# A nanobody on the strands of the ISLasa4v transposase

The starting design is a 112-residue nanobody that sits against strands and nearby loops of ISLasa4v, an ISL3-family transposase from Ligilactobacillus salivarius. The target sequence may represent just one domain. All structures here are predictions, and every statement about binding is inferred from them, with nothing measured.

Target: MDNNIKLLLGITDPNLTIDPKYQYTSYIEEKIIKNGKALLCHLYLSYPMYCPNCKALMLHNGTKVVNNVHLSSAGKKLVLSIRKQKYLCPECKKTATAKFKDTNYHDHFSVV

Starting nanobody: EVQLVESGGGLVQAGGSLRLSCVASGIDISDDNMAWYRQPPGNERDWVATITETGTYYADSVKGRFTVSRDNAKNTLYLQMNSLEPEDTATYYCWDDDNDIWGQGTLVTVSS

Modelled complex:
């Protein structure tokens, strides 16, 4: 993802990339949501994850898309549609999901 | 609102069976990584079982006796508990890792 686009969107999490499902299409689109129009940005969040219990490097185990809404919202609607990497510990079989750590956005369980 | 609600707990004699349910609302748990945990009285919360898209996994203490399953049409996670022992006495919790949401728990008491 272009560093200028990261700056314009206020993205601070270094582990965000373009969602692979959108890498050959427009990953930014306008969409009608519950409260009007929004820009949707399709991203992927992945990083090396180590099991907190047994410290083994965790395996990739599917993904889940979660929407995160821009906190400044001065009349604009900007939503990050983040595909979060899911993980499974090969030793203890506990799971984990990548954590989005960005102060400009907050979690949203559904896009309306 | 998003919630997980466990049910099916109660008092059962050793050697008996119970089926716990965890009904999700406000989220779709199909394909989510989910788990059952239990907290014996006065102890820490222990892992019991995990379900992913690719498989199910069990703690050694319950393997062969407990079965985790999911009914996507009912948006419900199950824990079938057979051959119950007094050591299985605990509050049982459902966890959705994808959304990082816990249920409030259901108490299982196994009498000798």
């Amino acid at each position: 993802m272009d560093n200028n686009i990261k700056l314009l969107l206020g993205i601070t999490d270094p582990n965000l990339t373009i969602d692979p499902k959108y890498q050959y299409t427009s990953y930014i689109e306008e969409k009608i949501i519950k409260n009007g129009k929004a820009l949707l940005c399709h991203l992927y969040l992945s990083y090396p994850m180590y099991c907190p219990n047994c410290k083994a490097l965790m395996l990739h185990n599917g993904t889940k898309v979660v929407n995160n809404v821009h906190l400044s919202s001065a009349g604009k609607k900007l939503v990050l549609s983040i595909r979060k990497q899911k993980y499974l510990c090969p030793e203890c079989k506990k799971t984990a999901t990548a954590k989005f750590k960005d102060t400009n956005y907050h979690d949203h369980f559904s896009v309306v | 609102e998003v919630q997980l609600v466990e049910s099916g707990g109660g008092l059962v004699q050793a050697g008996g069976s119970l089926r716990l349910s965890c009904v999700a609302s406000g989220i779709d748990i199909s394909d989510d990584n989910m788990a059952w945990y239990r907290q014996p009285p006065g102890n820490e919360r222990d892992w019991v079982a995990t379900i992913t898209e690719t498989g199910t996994y069990y703690a050694d203490s319950v393997k062969g006796r407990f079965t985790v399953s999911r009914d996507n049409a009912k948006n419900t996670l199950y824990l079938q508990m057979n051959s119950l022992e007094p050591e299985d006495t605990a509050t049982y919790y459902c966890w959705d890792d994808d959304n990082d949401i816990w249920g409030q728990g259901t108490l299982v008491t196994v009498s000798s």

Numbering runs sequentially along each chain, without an antibody scheme. CDR1 and CDR3 bring aspartates to the target's K64, K86 and K99, and CDR3 also hydrogen-bonds to the strand from T95 to T97. CDR2 and the framework's W47 lie against a patch made of the target's N61, L88, K93 and K94. Every swap is in the nanobody, and each mutant is made from the running best and compared with it.

## CDR2 and the target's T95–T97 strand

The first mutant is T50N/T54G, in CDR2. T50 hydrogen-bonds to the backbone of the target's K93, while T54 only grazes the target's N61. Predicted binding is much weaker, and no reliable pose emerges. Asparagine may not reproduce the threonine's bond, or glycine may loosen the loop; the pair cannot tell us which.

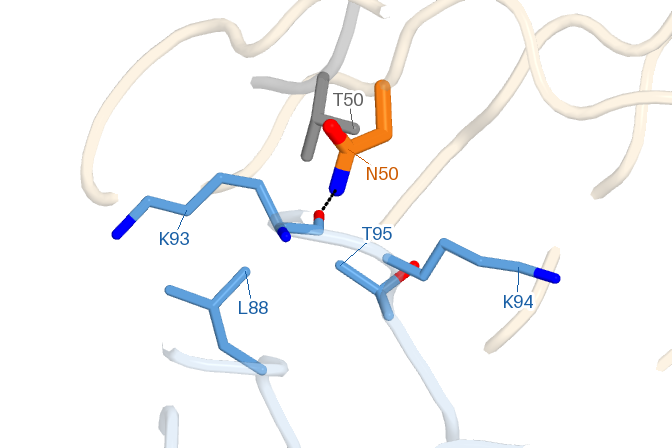
T50N near the target's L88, K93, K94 and T95, with the old side chain gray, the new one orange and target residues blue. Here and below, any dashes link polar atoms that lie close in one sampled model; the text goes by what most predictions agree on, which may be fewer bonds.

D97H changes a well-connected CDR3 residue. D97 packs against the target's T95 and A96, hydrogen-bonds to the T95 and T97 side chains and the A96 and T97 backbone, and bonds to T97 through its own backbone too. The swap is predicted to be very harmful, leaving the nanobody without a convincing placement. A compact carboxylate can accept hydrogen bonds from several directions, a geometry that a histidine ring probably cannot match.

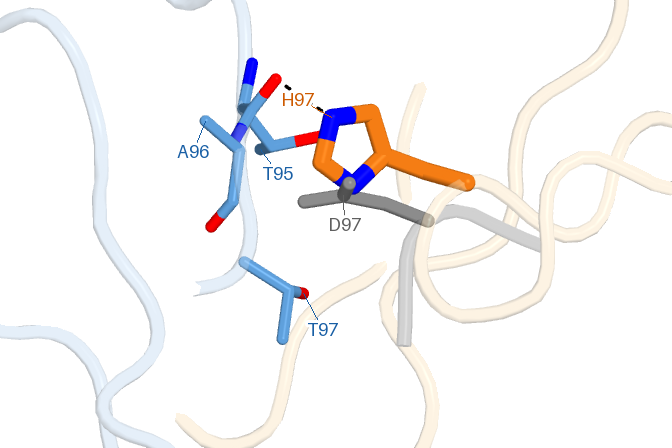
D97H beside the target's T95, A96 and T97.

D31A/D97S puts serine into that same network and trims CDR1's D31, whose backbone hydrogen-bonds to the target's K86. Predicted binding is far weaker, with no trustworthy pose. Alanine keeps its backbone, so I suspect the serine, although both swaps remove negative charge near a lysine-rich surface.

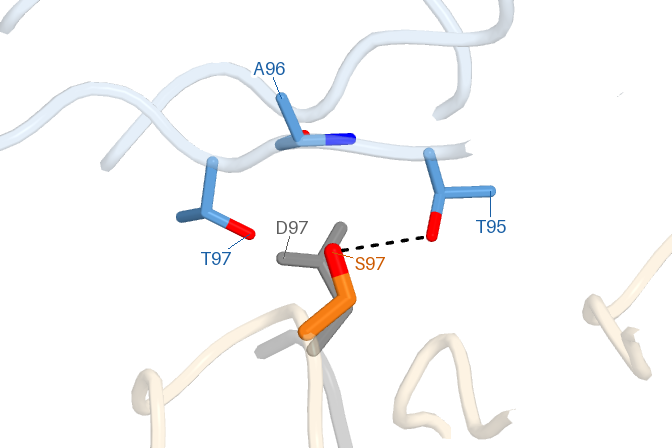
D97S with the target's T95, A96 and T97.

## Around the target's lysines

D31K/Y57W reverses the charge at D31 and enlarges CDR2's Y57, which rests on the target's L88 and K93. The pair is predicted to be very harmful, and the docking becomes uncertain. Repulsion from the target's K86 and crowding by the larger ring are both plausible.

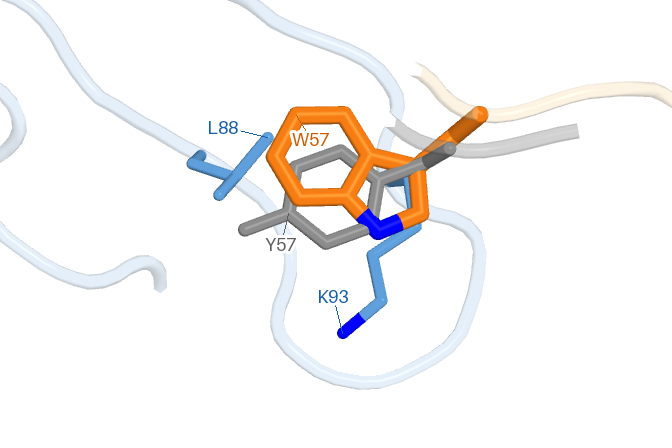
Y57W next to the target's L88 and K93.

D100W replaces the CDR3 aspartate that forms a salt bridge with the target's K99. Predicted binding is much weaker, again without a dependable pose. Tryptophan cannot pair with the lysine's charge, and its bulk may be hard to accommodate.

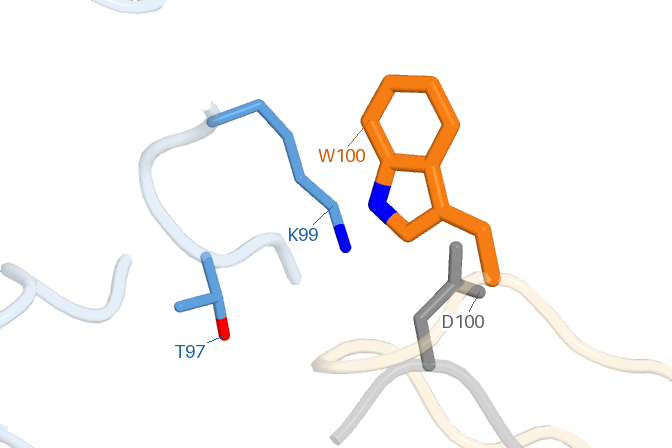
D100W near the target's T97 and K99.

In D32E/D98N, one acid is lengthened and another neutralized. D32 makes a salt bridge with the target's K64; D98 packs on the target's K64 and K86 and pairs with the latter's charge. This is predicted to be harmless but no improvement, so it is not kept. E32 retains the bridge and packs on K64, while N98 hydrogen-bonds to the target's K84 and leans on its T97. The nanobody's D31 now pairs with K64 and its E53 with K86, though its D97 loses the backbone bond to T97. Neighboring acids seem to cover for the missing charge.

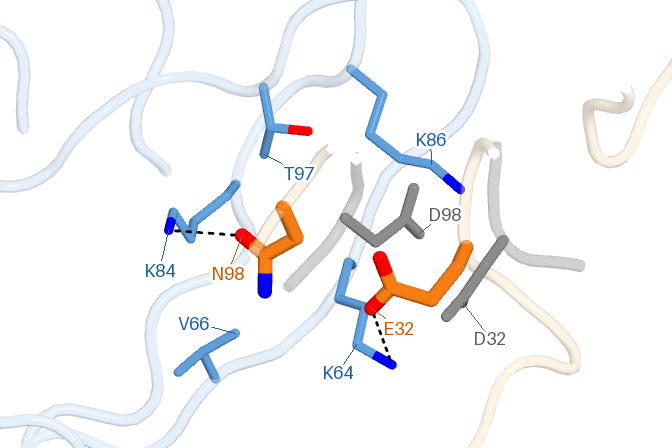
D32E and D98N among the target's K64, V66, K84, K86 and T97.

## CDR1 and CDR3 along the strands

N33S/D97F alters both loops where they meet the target's T95. Besides packing there, N33 packs on the target's K86 and hydrogen-bonds to its N61, while D97 holds the strand as before. Predicted binding is far weaker, and no pose is credible. Phenylalanine's side chain offers none of the aspartate's hydrogen bonds, which could suffice, but the serine's share is unknown.

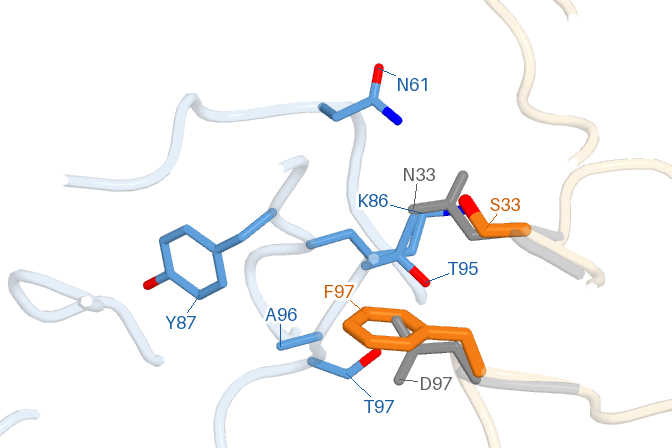
D97F and N33S laid onto the earlier design's pose, near the target's N61, K86 and T95 to T97.

N99P changes a CDR3 residue that only brushes the target's K64 and F109. Predicted binding is stronger, and this becomes the running best. The proline makes no lasting contact itself, but its neighbors adjust. The nanobody's E53 gains a salt bridge to the target's K86, T54 a hydrogen bond to N61, and D98 a backbone bond to K64. In exchange, the nanobody's N33 stops packing on K86, D98 stops packing on K64, and D97 loses its backbone bond to T97. Proline restricts the backbone, so it may hold CDR3 in a shape that suits the site.

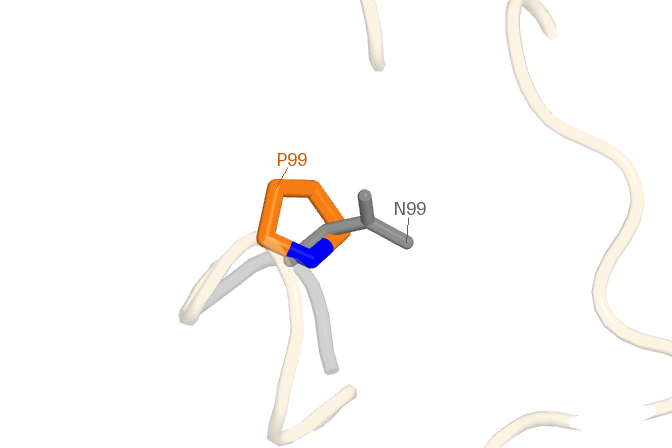
N99P, with the old binder laid onto the new pose and no target residue close enough to draw.

On this proline background, Y57Q/D97H removes the ring lying on the target's L88 and K93 and revisits the aspartate bonded to its T95, A96 and T97. The combination is predicted to be very harmful, with no reliable docking. Histidine did as badly alone, so we learn little about the glutamine.

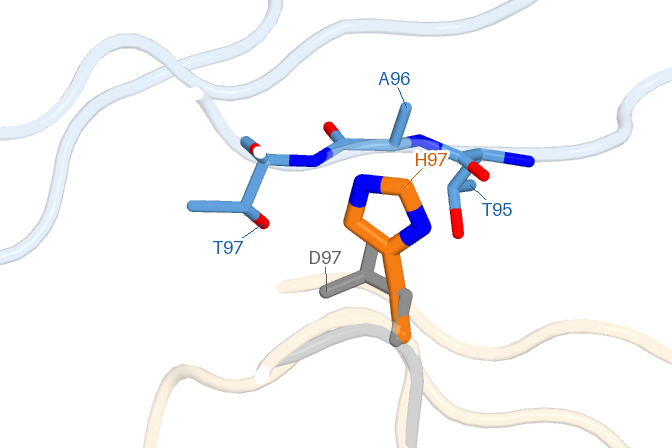
D97H laid onto the earlier design's pose, beside the target's T95, A96 and T97.

Next comes D97S by itself, at the same strand contacts. Predicted binding is weaker, though a pose survives. Serine packs on the target's A96 and hydrogen-bonds to its T97, but loses the bonds to T95 and the A96 backbone. The nanobody's N33 recovers contacts with the target's N61 and K86, and its D32 packs on K64. A small hydroxyl apparently fits but does only part of the carboxylate's job.

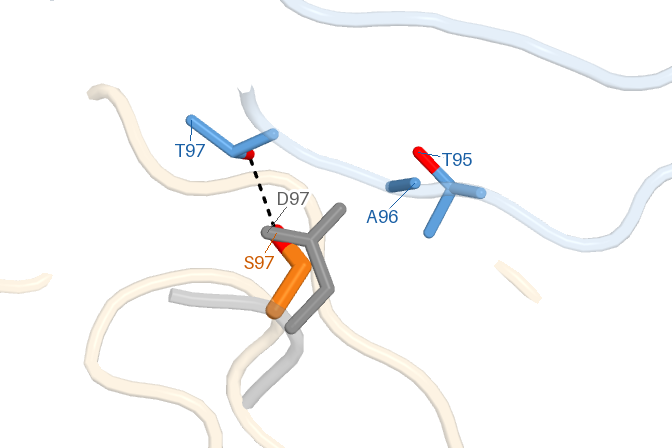
D97S against the target's T95, A96 and T97.

## The acids of CDR2 and CDR3

E53F/D98N removes two negative charges. E53 pairs with the target's K86, and D98 now bridges the target's K64 and K84, bonds to K64 through its backbone and packs on T97. Predicted binding is much weaker, and the pose is no longer dependable. D98N was tolerated earlier, when E53 could take over K86. Losing both acids may be too much, although the phenylalanine or the changed background could also be responsible.

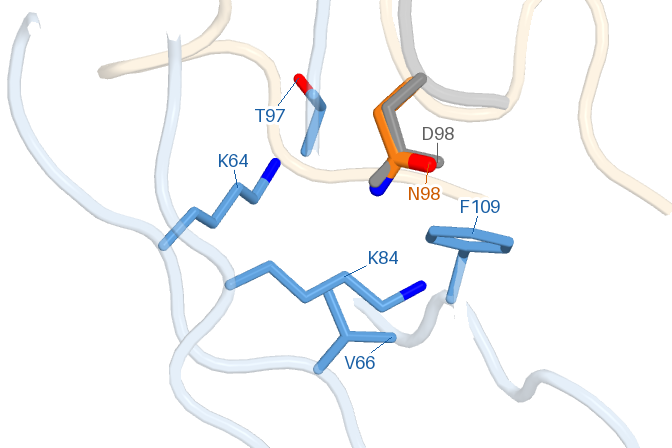
D98N among the target's K64, V66, K84, T97 and F109.

W95Y/D100E makes two conservative swaps in CDR3. W95 grazes the target's T95, and D100 by now scarcely reaches the target's K99. The pair is predicted to be helpful and joins N99P in the running best. Y95 has no persistent target contact, whereas E100 packs on K99 and forms a salt bridge with it. The nanobody's T54 also packs on the target's N61. Glutamate's extra reach is an attractive explanation, but the tyrosine could contribute indirectly.

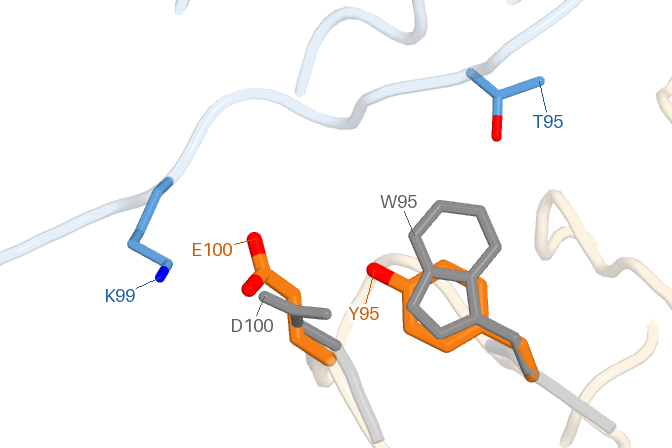
D100E and W95Y with the target's T95 and K99.

D98Y puts an aromatic ring in place of the acid bridging the target's K64 and K84. Predicted binding is far weaker. Yet the tyrosine packs on the target's V66, K84, T97 and F109 and hydrogen-bonds to its K84 and D107. The nanobody's V2 also reaches F109, and its D32 packs on K64. All this apparently fails to replace the salt bridges and the backbone bond to K64.

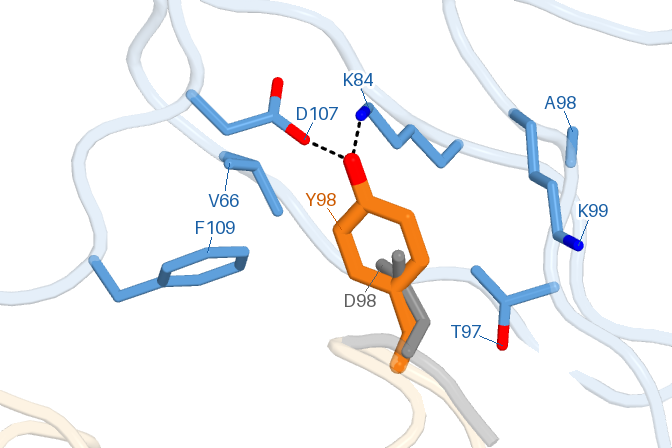
D98Y among the target's V66, K84, T97, D107 and F109.

## The CDR1 rim

G26S adds a small side chain where the glycine just skims the target's F109. Predicted binding is essentially unchanged, and the swap is not kept. Serine brushes the target's F109 and V111, probably too lightly to matter.

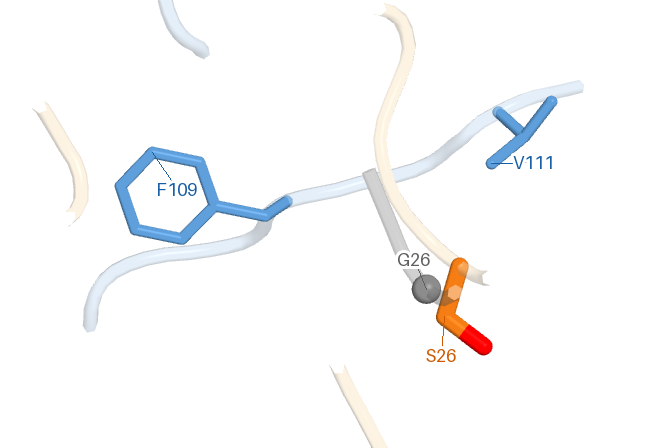
G26S near the target's F109 and V111.

D28S removes an acid that also has only glancing contact with the target's F109. It is predicted to be harmless, and the running best stays as it is. The serine has no consistent partner. An acid outside a salt bridge seems dispensable here.

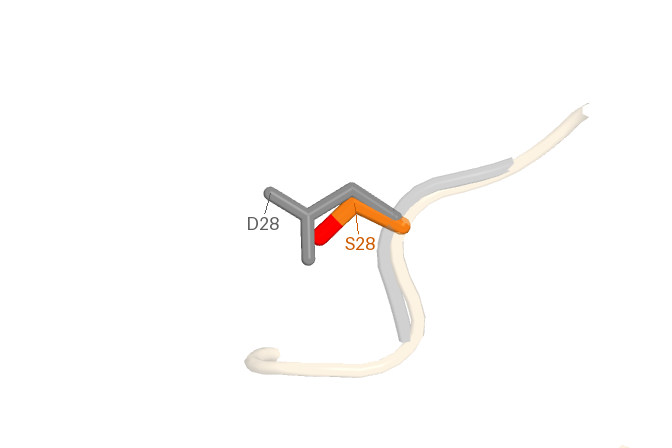
D28S, with no target residue near enough to be drawn.

## Charges across the paratope

D32N/E100K neutralizes the partner of the target's K64 and reverses the partner of its K99. Predicted binding is much weaker. N32 still packs on and hydrogen-bonds to K64, but K100 has no stable contact. The nanobody's D98 also loses its salt bridge and backbone bond to K64, while its D28 gains a backbone bond there. Lost charge pairing at both lysines is the likely cause, in unknown proportions.

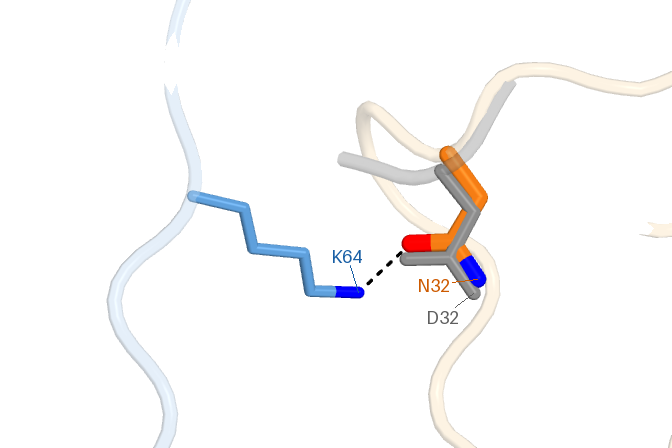
D32N beside the target's K64.

N33E/D97K adds an acid at N33, which packs on the target's T95, and puts lysine into D97's network with the target's T95 to T97. This is predicted to be very harmful, and no convincing pose remains. A long, positive hydrogen-bond donor is probably a poor substitute for a short acceptor, though the glutamate's effect cannot be separated.

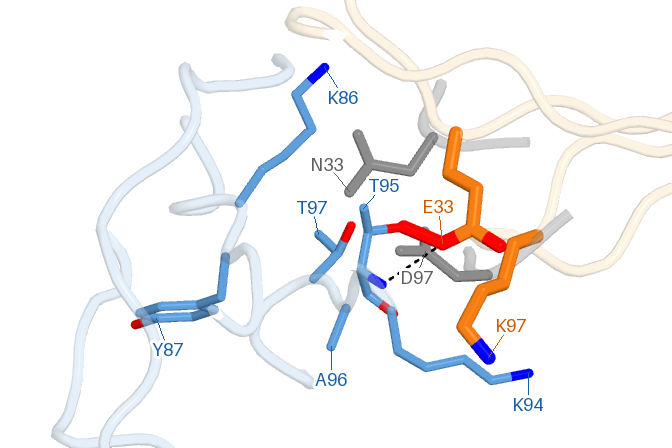
N33E and D97K near the target's K86, Y87 and K94 to T97.

E53K reverses the CDR2 charge paired with the target's K86. Predicted binding is weaker. The new lysine hardly touches K86, and the nanobody's T54 stops packing on the target's N61. Like charges probably keep apart and unsettle this part of the loop.

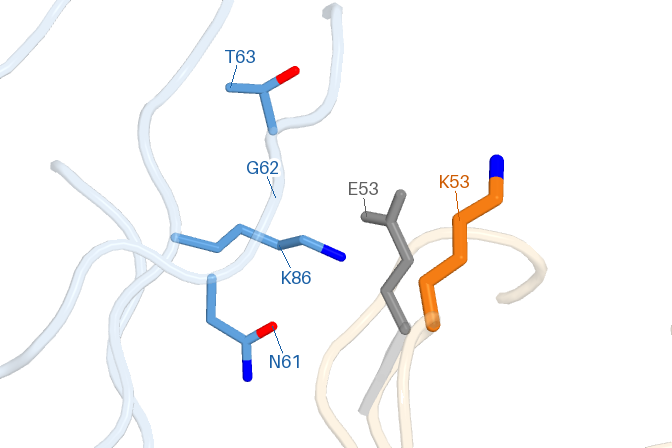
E53K near the target's N61, G62, T63 and K86.

## The whole interface

The best design overall is W95Y/N99P/D100E. Its interface is confidently modelled, and its predicted binding is far stronger than the starting design's.

Final nanobody: EVQLVESGGGLVQAGGSLRLSCVASGIDISDDNMAWYRQPPGNERDWVATITETGTYYADSVKGRFTVSRDNAKNTLYLQMNSLEPEDTATYYCYDDDPEIWGQGTLVTVSS

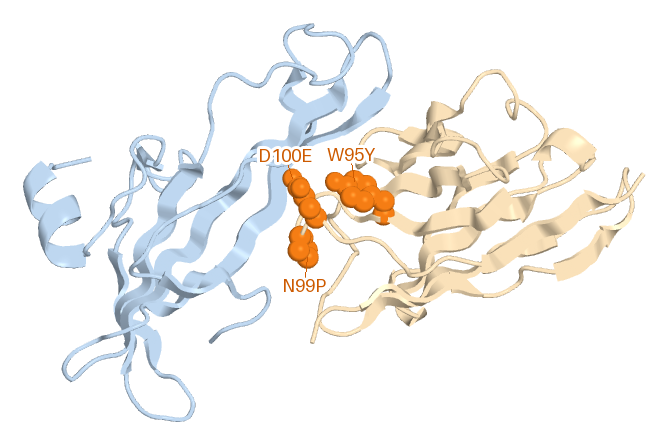
The final complex, with the target pale blue, the nanobody pale orange and side chains that differ from the start as orange spheres.

The predictions favor a binder that answers this target's lysines with well-placed acids: D32 for K64, D98 for K64 and K84, E53 for K86, and E100 for K99. At the center they favor aspartate at binder position 97, hydrogen-bonded to the target's T95–T97 strand; every mutant that replaces it fares worse. Proline at binder position 99 is predicted to help, probably by shaping the loop, and tyrosine at 95 is supported only together with E100.

Around this core, the modelled binder uses T52 and T54 to hydrogen-bond to the target's N61, W47 to pack on K93, Y57 on L88 and K93, N33 on T95 and I27 on F109, though none of these is tested alone. Binder positions 26 and 28 tolerate serine. The predictions argue against lysines facing the target's lysines, against removing paired acids without a neighbor to compensate, and against bulky rings in place of the acids at 97, 98 and 100, even where a ring adds packing.